# Tuning an antibody against ribosomal protein uL18

The target is uL18, a protein of the large ribosomal subunit of *Desulforamulus reducens*. Its site comprises a sheet face with exposed aromatic residues, neighboring loops and an arginine-rich stretch near the N-terminus.

Target sequence: MLTKPDRKAIRAKRRRRVRNKILGTAARPRLNVFRSLNNMYAQLIDDETGVTVVAASTLSPELKETFKNGGNVEAAKAVGDLVGKLALEKGIKEVVFDRAGYLYHGRVKALAEAAREAGLDF

Starting antibody Fv: VH: EVQLLESGGGLVQPGGSLRLSCAASGFIFNYFGESWVRQAPGKGLEWVSTIMEGFEASYDAESVKGRFTISRDNSKNTLYLQMNSLRAEDTAVYYCAKSPTGLGSGSSLALLDPWGQGTLVTVSS VL: QSALTQPRSVSGSPGQSVTISCTGTRSLVDEDNFVSWYQQHPGKAPKVIIYDNSKRPSGVPDRFSGSKSGNTASLTISGLQAEDEADYYCSASEGEKILFGGGTKVTVL

Computed backbone of the complex, before any changes:
Amino acid sequence: MLTKPDRKAIRAKRRRRVRNKILGTAARPRLNVFRSLNNMYAQLIDDETGVTVVAASTLSPELKETFKNGGNVEAAKAVGDLVGKLALEKGIKEVVFDRAGYLYHGRVKALAEAAREAGLDF
Amino acid sequence: EVQLLESGGGLVQPGGSLRLSCAASGFIFNYFGESWVRQAPGKGLEWVSTIMEGFEASYDAESVKGRFTISRDNSKNTLYLQMNSLRAEDTAVYYCAKSPTGLGSGSSLALLDPWGQGTLVTVSS
Amino acid sequence: QSALTQPRSVSGSPGQSVTISCTGTRSLVDEDNFVSWYQQHPGKAPKVIIYDNSKRPSGVPDRFSGSKSGNTASLTISGLQAEDEADYYCSASEGEKILFGGGTKVTVL
Repeated sequence: MLTKPDRKAIRAKRRRRVRNKILGTAARPRLNVFRSLNNMYAQLIDDETGVTVVAASTLSPELKETFKNGGNVEAAKAVGDLVGKLALEKGIKEVVFDRAGYLYHGRVKALAEAAREAGLDF
Repeated sequence: EVQLLESGGGLVQPGGSLRLSCAASGFIFNYFGESWVRQAPGKGLEWVSTIMEGFEASYDAESVKGRFTISRDNSKNTLYLQMNSLRAEDTAVYYCAKSPTGLGSGSSLALLDPWGQGTLVTVSS
Repeated sequence: QSALTQPRSVSGSPGQSVTISCTGTRSLVDEDNFVSWYQQHPGKAPKVIIYDNSKRPSGVPDRFSGSKSGNTASLTISGLQAEDEADYYCSASEGEKILFGGGTKVTVL
């Protein structure tokens, strides 16, 4: 069993912050998404330690040369596929999806579905 | 508790350089982006630069583009701002700040929590 | 030069309500562009009091409320108290850029 910081104090502090609805763990990280005008971002977060365990974006080396503009559905699919594959390489299969207040359509949906197709369970 | 502490401010001549540091402390923080925000004496808040944790991507305000470089050293849990070609209008208190959890956690980059206490940079002849 | 416009000042007597507007050029029309509000007392760092347009962090009194409609966000302080005298800034993003309003000084009479 990994030794973790004071879990009660960490949880209390997290609850007092502006974001505490959906929490990930090392075993089941939070799949977090962010979209901007020209890019798409995904990360897997262990909220108990505050660590991003996997990250992928349209700026990742694997995708940077493929998409001149990462603000589209095809780029979002590629990010979802990449984050899913990187997660599986680290032995992470189960995640908690956090659509982050975005509506579940377009790029957010495309990313999530591609991550699921890559093998993530959520 | 996650805390941010800026350092490296001081008096510098126009055309000079400074490197600001922002040391984070605490067991857990869920940050996606780290930002520098400045406030000239008697003025409002002005965004300077943002780095996206885990993506190795950064974005600068037009007023500092090409002169300032944001960076991060994860092994030291420290954010940096390298400021070159300083001008009098760069005089300000510089704050570091972070998003509490990934940028898409129901918030924009404009949600900054926590903030450091600031470090003063004075650019004067 | 702020892309978000706020009044320079508002004032009210203890117990009254004041409302601070924050109007973008077109940036706040996007429903995914969430507004934050910051309180800053003299000599202190800013502190978030409203996020996601209308949510309060734990520890912020419920007399602070926020809303966003169209291209305008609003912060309302009800039951105004002396400690509410401070500068208030709205903030939002445009792409990867962070926008701040010019700030509003709240004076308690």

Numbering is sequential along each chain, and binder residues are labelled heavy or light. All structures, and the effects of all substitutions, are computed rather than measured. Each variant is compared with the working design, the best so far.

## 1. Light Glu31→Lys

Q: Is the light Glu31→Lys variant predicted to bind less well than the starting design?

A: Yes, less well, so it is dropped. Glu31 only grazes target Leu103, and the variant has no reliable pose. Adding positive charge against so basic a target may be the problem.

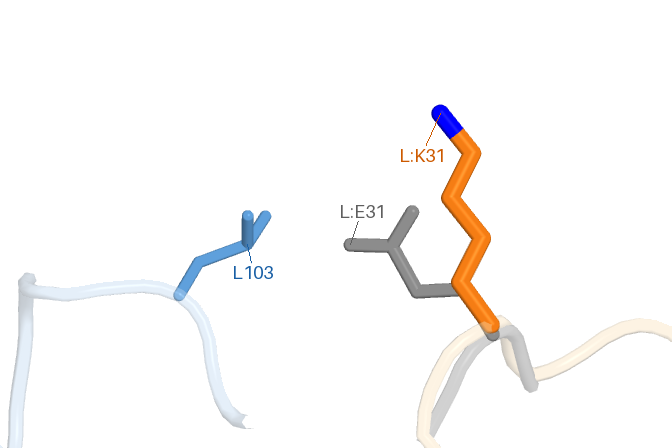
Light Glu31→Lys near target Leu103, overlaid on the earlier pose, with the old side chain gray, the new orange and the target blue. Each close-up shows one of several predicted models, with close polar atoms joined by dashes; the text counts only contacts that most of the models share.

## 2. Heavy Leu103→Tyr + Ser105→Gln

Q: Does heavy Leu103→Tyr + Ser105→Gln weaken or strengthen predicted binding?

A: It weakens it and is discarded. In CDR-H3, Leu103 rests on target Phe34, while Ser105 hydrogen-bonds to target Arg19 and Arg30. The larger replacements may not fit, but no dependable pose emerges to show this.

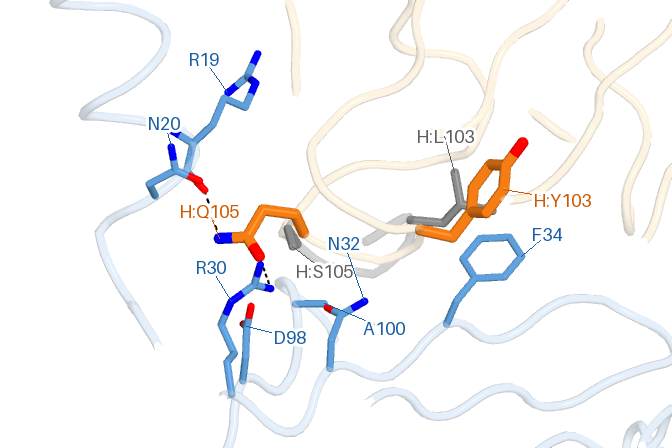
Heavy Leu103→Tyr + Ser105→Gln with target Arg19, Arg30 and Phe34.

## 3. Heavy Ile28→Lys

Q: Is heavy Ile28→Lys harmful or helpful to the modelled complex?

A: Helpful, and it enters the working design. In CDR-H1, Ile28 packs against target Thr49 and Gly50, which lysine merely brushes. The pose shifts, and light Tyr51 loses its hydrogen bond to the backbone of target Val18. These contacts do not explain the gain.

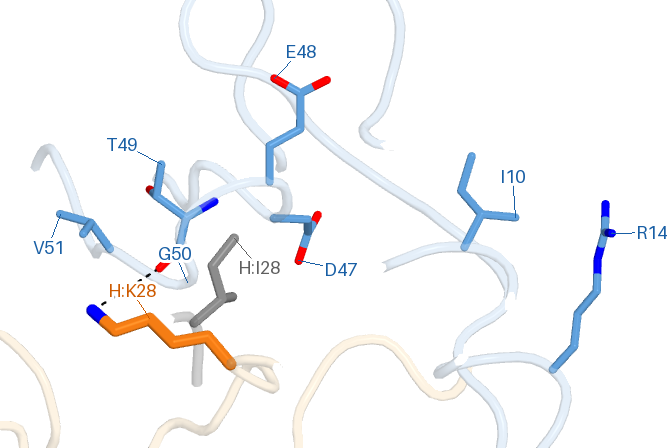
Heavy Ile28→Lys beside target Asp47, Glu48, Thr49 and Gly50.

## 4. Heavy Phe29→Met + Asn30→Arg

Q: With heavy Phe29→Met + Asn30→Arg, would we expect a poorer binder?

A: Yes, a far poorer one, so neither is kept. Phe29 has no stable contact, while Asn30 lies against target Ile45 and hydrogen-bonds to target Asp47. Arginine might seem a natural partner for aspartate, yet the variant cannot be placed confidently, and either substitution could be responsible.

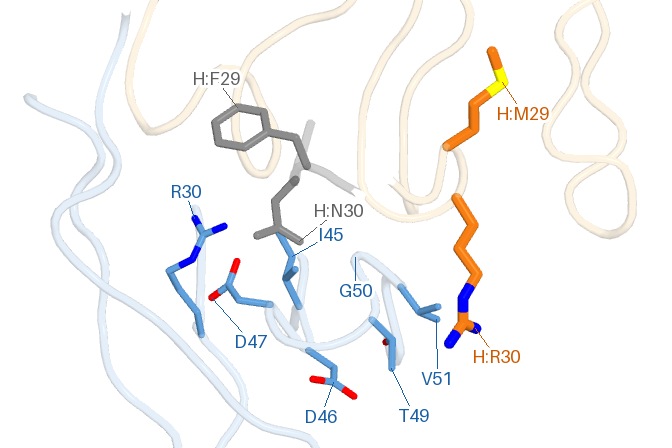
Heavy Phe29→Met + Asn30→Arg on the earlier pose, near target Ile45 and Asp47.

## 5. Heavy Ser107→Lys

Q: Is heavy Ser107→Lys a predicted upgrade?

A: No, more of a sidegrade, and it is not adopted. Both side chains only skim the target around Phe34. As the pose shifts, heavy Phe32 and Met52 leave target Phe34, while heavy Leu103 settles onto it and CDR-H3 gains backbone hydrogen bonds. The exchanges may cancel.

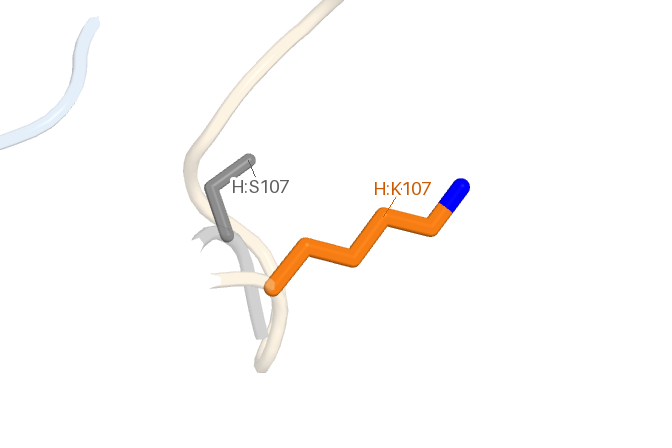
Heavy Ser107→Lys, with the old binder laid onto the new pose and no target residue close enough to draw.

## 6. Heavy Phe32→Ser

Q: Is the heavy Phe32→Ser variant expected to bind less well than the working design?

A: Yes, less well, so Phe32 stays. Its ring packs against target Phe34, whereas serine holds no lasting contact. The pose moves and heavy Leu103 reaches target Phe34 and Tyr41, but this apparently cannot replace the aromatic packing and the other contacts lost.

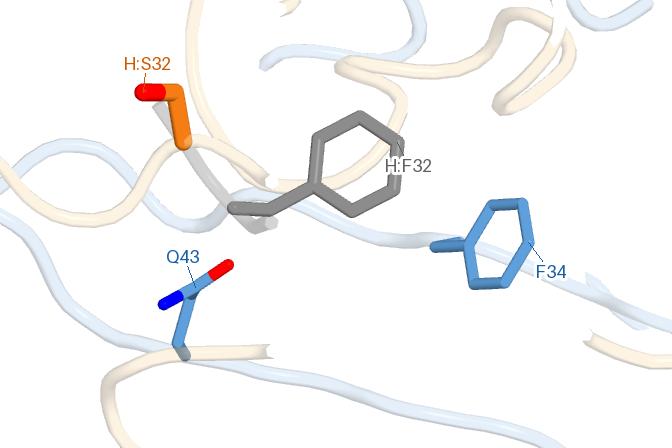
Heavy Phe32→Ser facing target Phe34 and Gln43.

## 7. Heavy Phe29→Glu

Q: Does heavy Phe29→Glu weaken or strengthen computed binding?

A: It strengthens it and is carried forward. Where phenylalanine has no steady partner, glutamate forms salt bridges with target Arg14 and Arg16. Heavy Asn30 also gains hydrogen bonds to target Gly50 and Thr52. Matching the basic helix with an acid is the likely benefit.

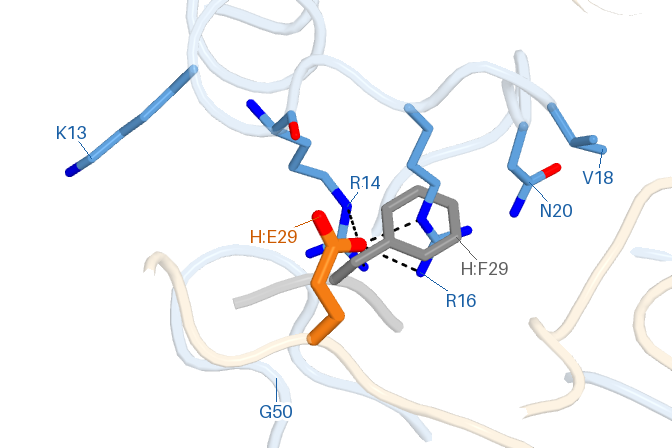
Heavy Phe29→Glu near target Lys13, Arg14 and Arg16.

## 8. Heavy Gly104→Leu + Asp113→Arg

Q: Is heavy Gly104→Leu + Asp113→Arg harmful or helpful in the prediction?

A: Neither; it is roughly neutral and is set aside. Gly104 hardly meets the target, while leucine packs on target Val18 and Ile22. However, Arg113 gives up the aspartate's salt bridge to target Arg17, and heavy Glu29 loses target Arg14. New hydrophobic packing plausibly offsets lost charge pairing.

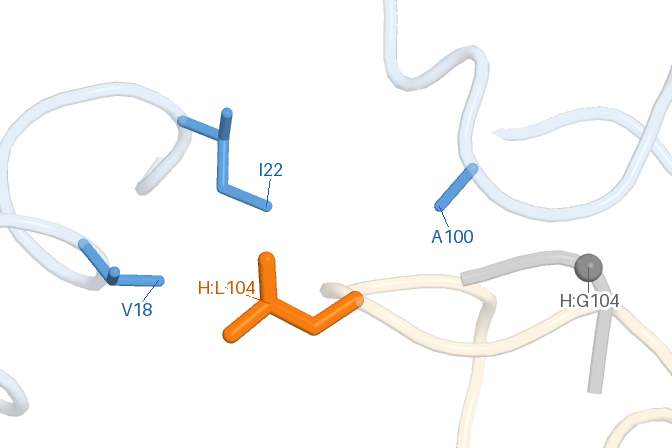
Heavy Gly104→Leu with target Val18, Ile22 and Ala100, the old binder laid onto the new pose.

## 9. Heavy Leu111→Tyr + light Glu96→Ile

Q: Suppose heavy Leu111→Tyr + light Glu96→Ile were present. Would predicted binding be poorer?

A: Yes, much poorer, and both are dropped. Glu96 in CDR-L3 hydrogen-bonds to target Ser36, Asn39 and Tyr41, which an isoleucine side chain cannot do. Tyr111 loses the leucine's faint touch on target Val18, and the pose shifts. Putting a hydrophobe at a polar patch is a plausible cause, though not an isolated one.

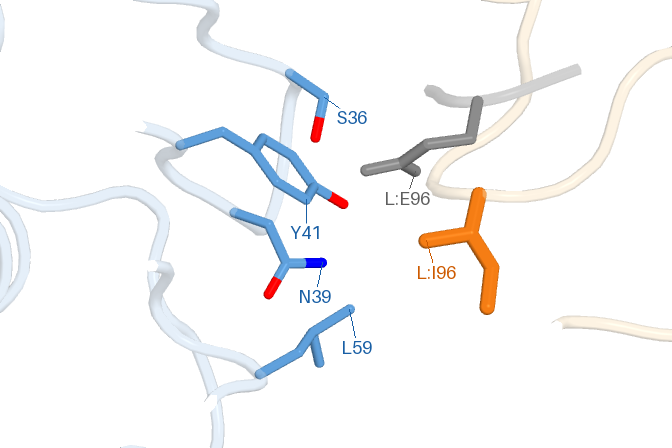
Light Glu96→Ile beside target Ser36, Asn39 and Tyr41.

## 10. Heavy Asn30→Ala + Met52→Leu

Q: Is heavy Asn30→Ala + Met52→Leu an upgrade in the prediction?

A: Yes, an upgrade, and both join the working design. Ala30 stays against target Ile45 but gives up the hydrogen bonds to target Gly50 and Thr52. Leu52 packs on target Tyr41 as methionine does, and heavy Glu29 loses its bridge to target Arg14. The contacts leave the gain unexplained.

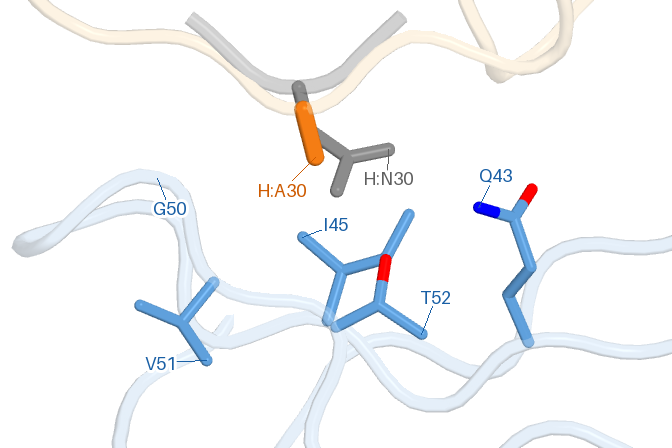
Heavy Asn30→Ala near target Ile45, Gly50 and Thr52.

## 11. Heavy Gly54→Thr + light Glu96→Asp

Q: Is the heavy Gly54→Thr + light Glu96→Asp variant modelled to bind less well?

A: No, about as well, so the working design stands. Thr54 adds packing on target Thr52, while the shorter Asp96 scarcely reaches target Ser36, Asn39 and Tyr41. Either the new packing compensates, or keeping an acid at light 96 matters more than its exact hydrogen bonds.

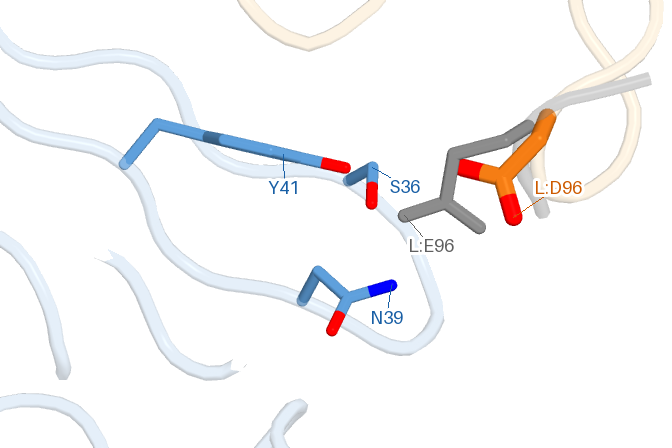
Light Glu96→Asp with target Ser36, Asn39 and Tyr41.

## 12. Heavy Thr101→Val + Ser108→Arg

Q: Does heavy Thr101→Val + Ser108→Arg weaken or strengthen expected binding?

A: It weakens it and is rejected. Valine keeps threonine's packing on target Asn32 and Ile45 but lacks the hydroxyl to bond with target Arg30. Heavy Gly102 also loses its backbone hydrogen bond to target Asn32. Arg108, like serine, only grazes target Phe34. Lost polar contacts or added positive charge could be the cause.

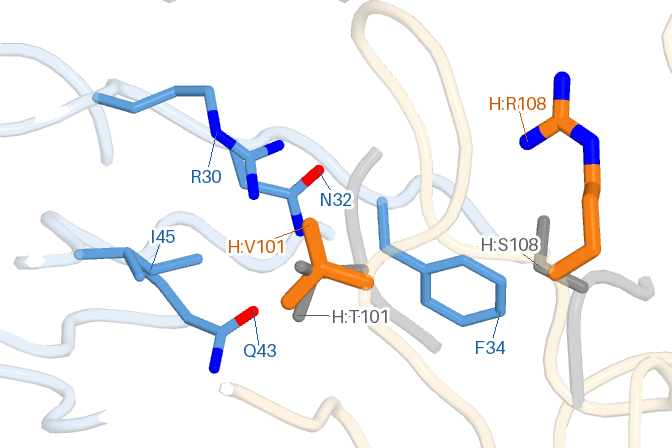
Heavy Thr101→Val + Ser108→Arg with target Arg30, Asn32, Phe34 and Ile45.

## 13. Heavy Gly106→Glu

Q: Is heavy Gly106→Glu harmful or helpful to the computed complex?

A: Neither, and glycine stays. Gly106 has no persistent contact, and glutamate just brushes target Arg35, Tyr102 and Leu103 without forming a salt bridge. Mere proximity to an arginine seems insufficient.

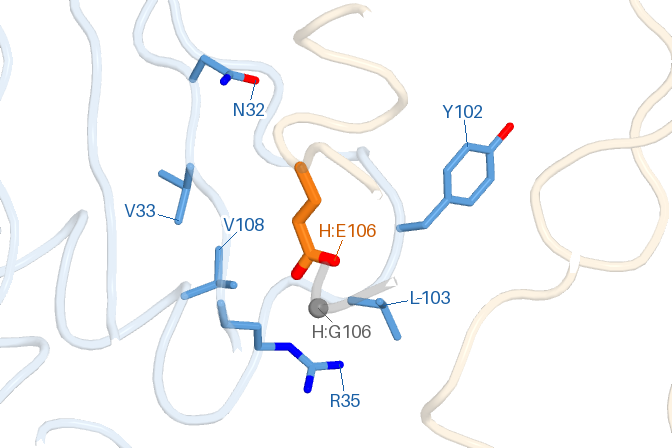
Heavy Gly106→Glu near target Arg35, Tyr102 and Leu103, the old binder laid onto the new pose.

## 14. Heavy Gly54→Asn + light Asp32→Glu

Q: With heavy Gly54→Asn + light Asp32→Glu, would the predicted binder be poorer?

A: No, better, and both are carried forward. Asn54 packs on target Thr52, where glycine only skims target Ala55. Glu32 loses the aspartate's salt bridge to target Arg35 and sits loosely by target Arg35 and Arg107. The new packing may help, but threonine makes it too in variant 11 without a net gain, so credit remains uncertain.

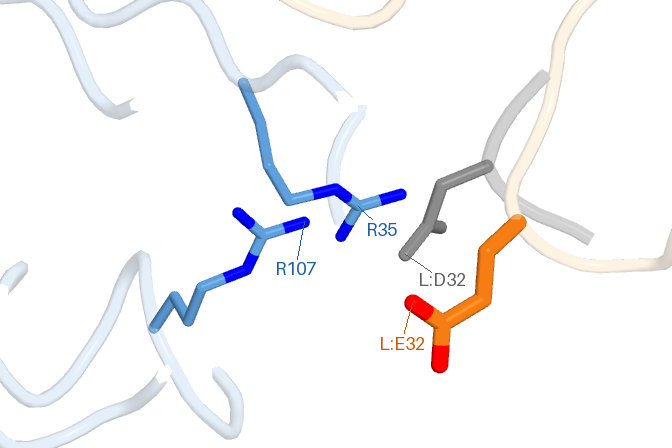
Light Asp32→Glu near target Arg35 and Arg107.

## 15. Heavy Leu109→Met + light Pro57→Glu

Q: Is heavy Leu109→Met + light Pro57→Glu a computed upgrade?

A: No, a sidegrade, and it is left out. Met109 loosens leucine's contact with target Phe34, and Glu57 abandons proline's packing on target Arg17 and Val18. Heavy Leu103 picks up target Arg30, which may compensate.

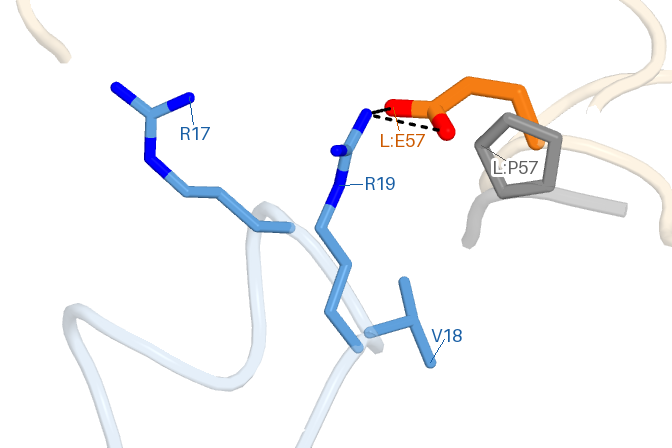
Light Pro57→Glu beside target Arg17, Val18 and Arg19.

## 16. Heavy Lys28→Val + Phe55→Val

Q: Is the heavy Lys28→Val + Phe55→Val variant predicted to bind less well?

A: Yes, far less well, so both are discarded. Phe55 in CDR-H2 spreads across target Tyr41, Ala42, Gln43, Ala55, Ala56 and Ser57, while valine reaches only target Tyr41 and Leu59. Val28 loses the backbone hydrogen bond Lys28 now makes to target Lys13. Uncovering the sheet probably hurts, though the two effects cannot be separated.

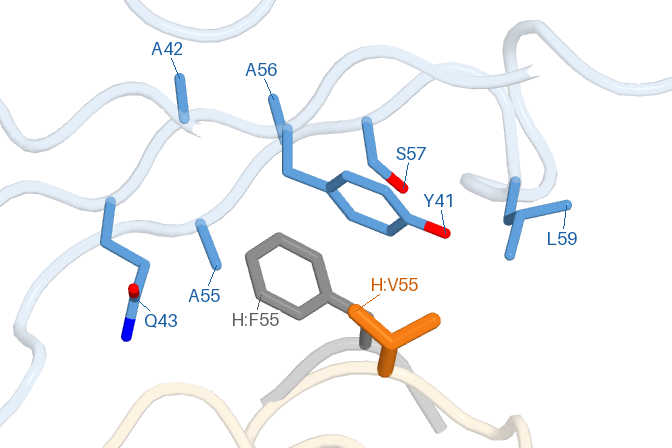
Heavy Phe55→Val over target Tyr41, Gln43, Ala55, Ser57 and Leu59.

## 17. Heavy Asp113→Tyr + light Ser58→Glu

Q: Does heavy Asp113→Tyr + light Ser58→Glu weaken or strengthen modelled binding?

A: Neither; it holds steady, and the pair is not kept. Tyr113 loses the aspartate's packing on target Val18. Ser58 shares a backbone hydrogen bond with target Arg17, which glutamate hardly contacts. This edge of the interface appears forgiving.

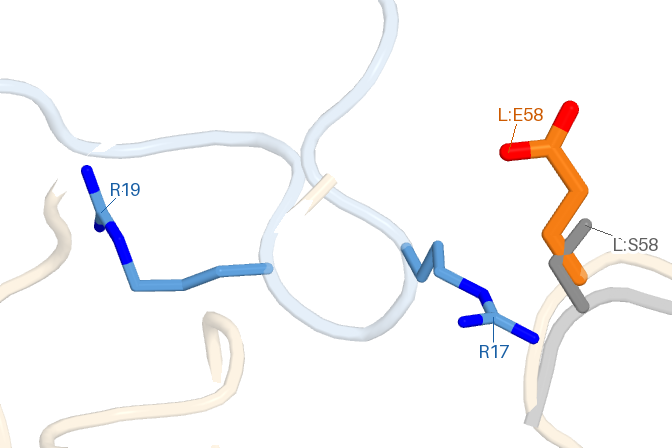
Light Ser58→Glu near target Arg17 and Arg19.

## What this target wants

The best design is variant 14, carrying heavy Ile28→Lys + Phe29→Glu + Asn30→Ala + Met52→Leu + Gly54→Asn + light Asp32→Glu. It is predicted to bind far better than the start, with a confidently modelled interface.

Final sequence: VH: EVQLLESGGGLVQPGGSLRLSCAASGFKEAYFGESWVRQAPGKGLEWVSTILENFEASYDAESVKGRFTISRDNSKNTLYLQMNSLRAEDTAVYYCAKSPTGLGSGSSLALLDPWGQGTLVTVSS VL: QSALTQPRSVSGSPGQSVTISCTGTRSLVDEENFVSWYQQHPGKAPKVIIYDNSKRPSGVPDRFSGSKSGNTASLTISGLQAEDEADYYCSASEGEKILFGGGTKVTVL

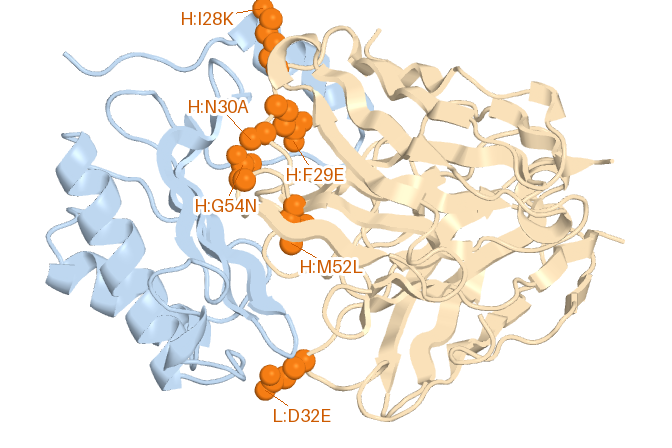
The final complex, with the target pale blue, the binder pale orange and side chains that differ from the start as orange spheres.

The predictions favor hydrophobic cover for the target's sheet: aromatic rings at heavy 32 and 55, with leucine at heavy 52, around target Phe34 and Tyr41. They favor glutamate at heavy 29, paired with target Arg16, and lysine over isoleucine at heavy 28, for unclear reasons.

Evidence from paired substitutions more tentatively supports an acid at light 96 facing target Ser36, Asn39 and Tyr41, and threonine at heavy 101 bonding to target Arg30. The same holds for alanine at heavy 30, asparagine at heavy 54 and glutamate at light 32.

The predictions argue against shrinking the aromatic anchors or reversing the charge at light 31, and perhaps against enlarging heavy 103 and 105 together. Extra acids that find no firm partner bring no evident gain, even on this basic target.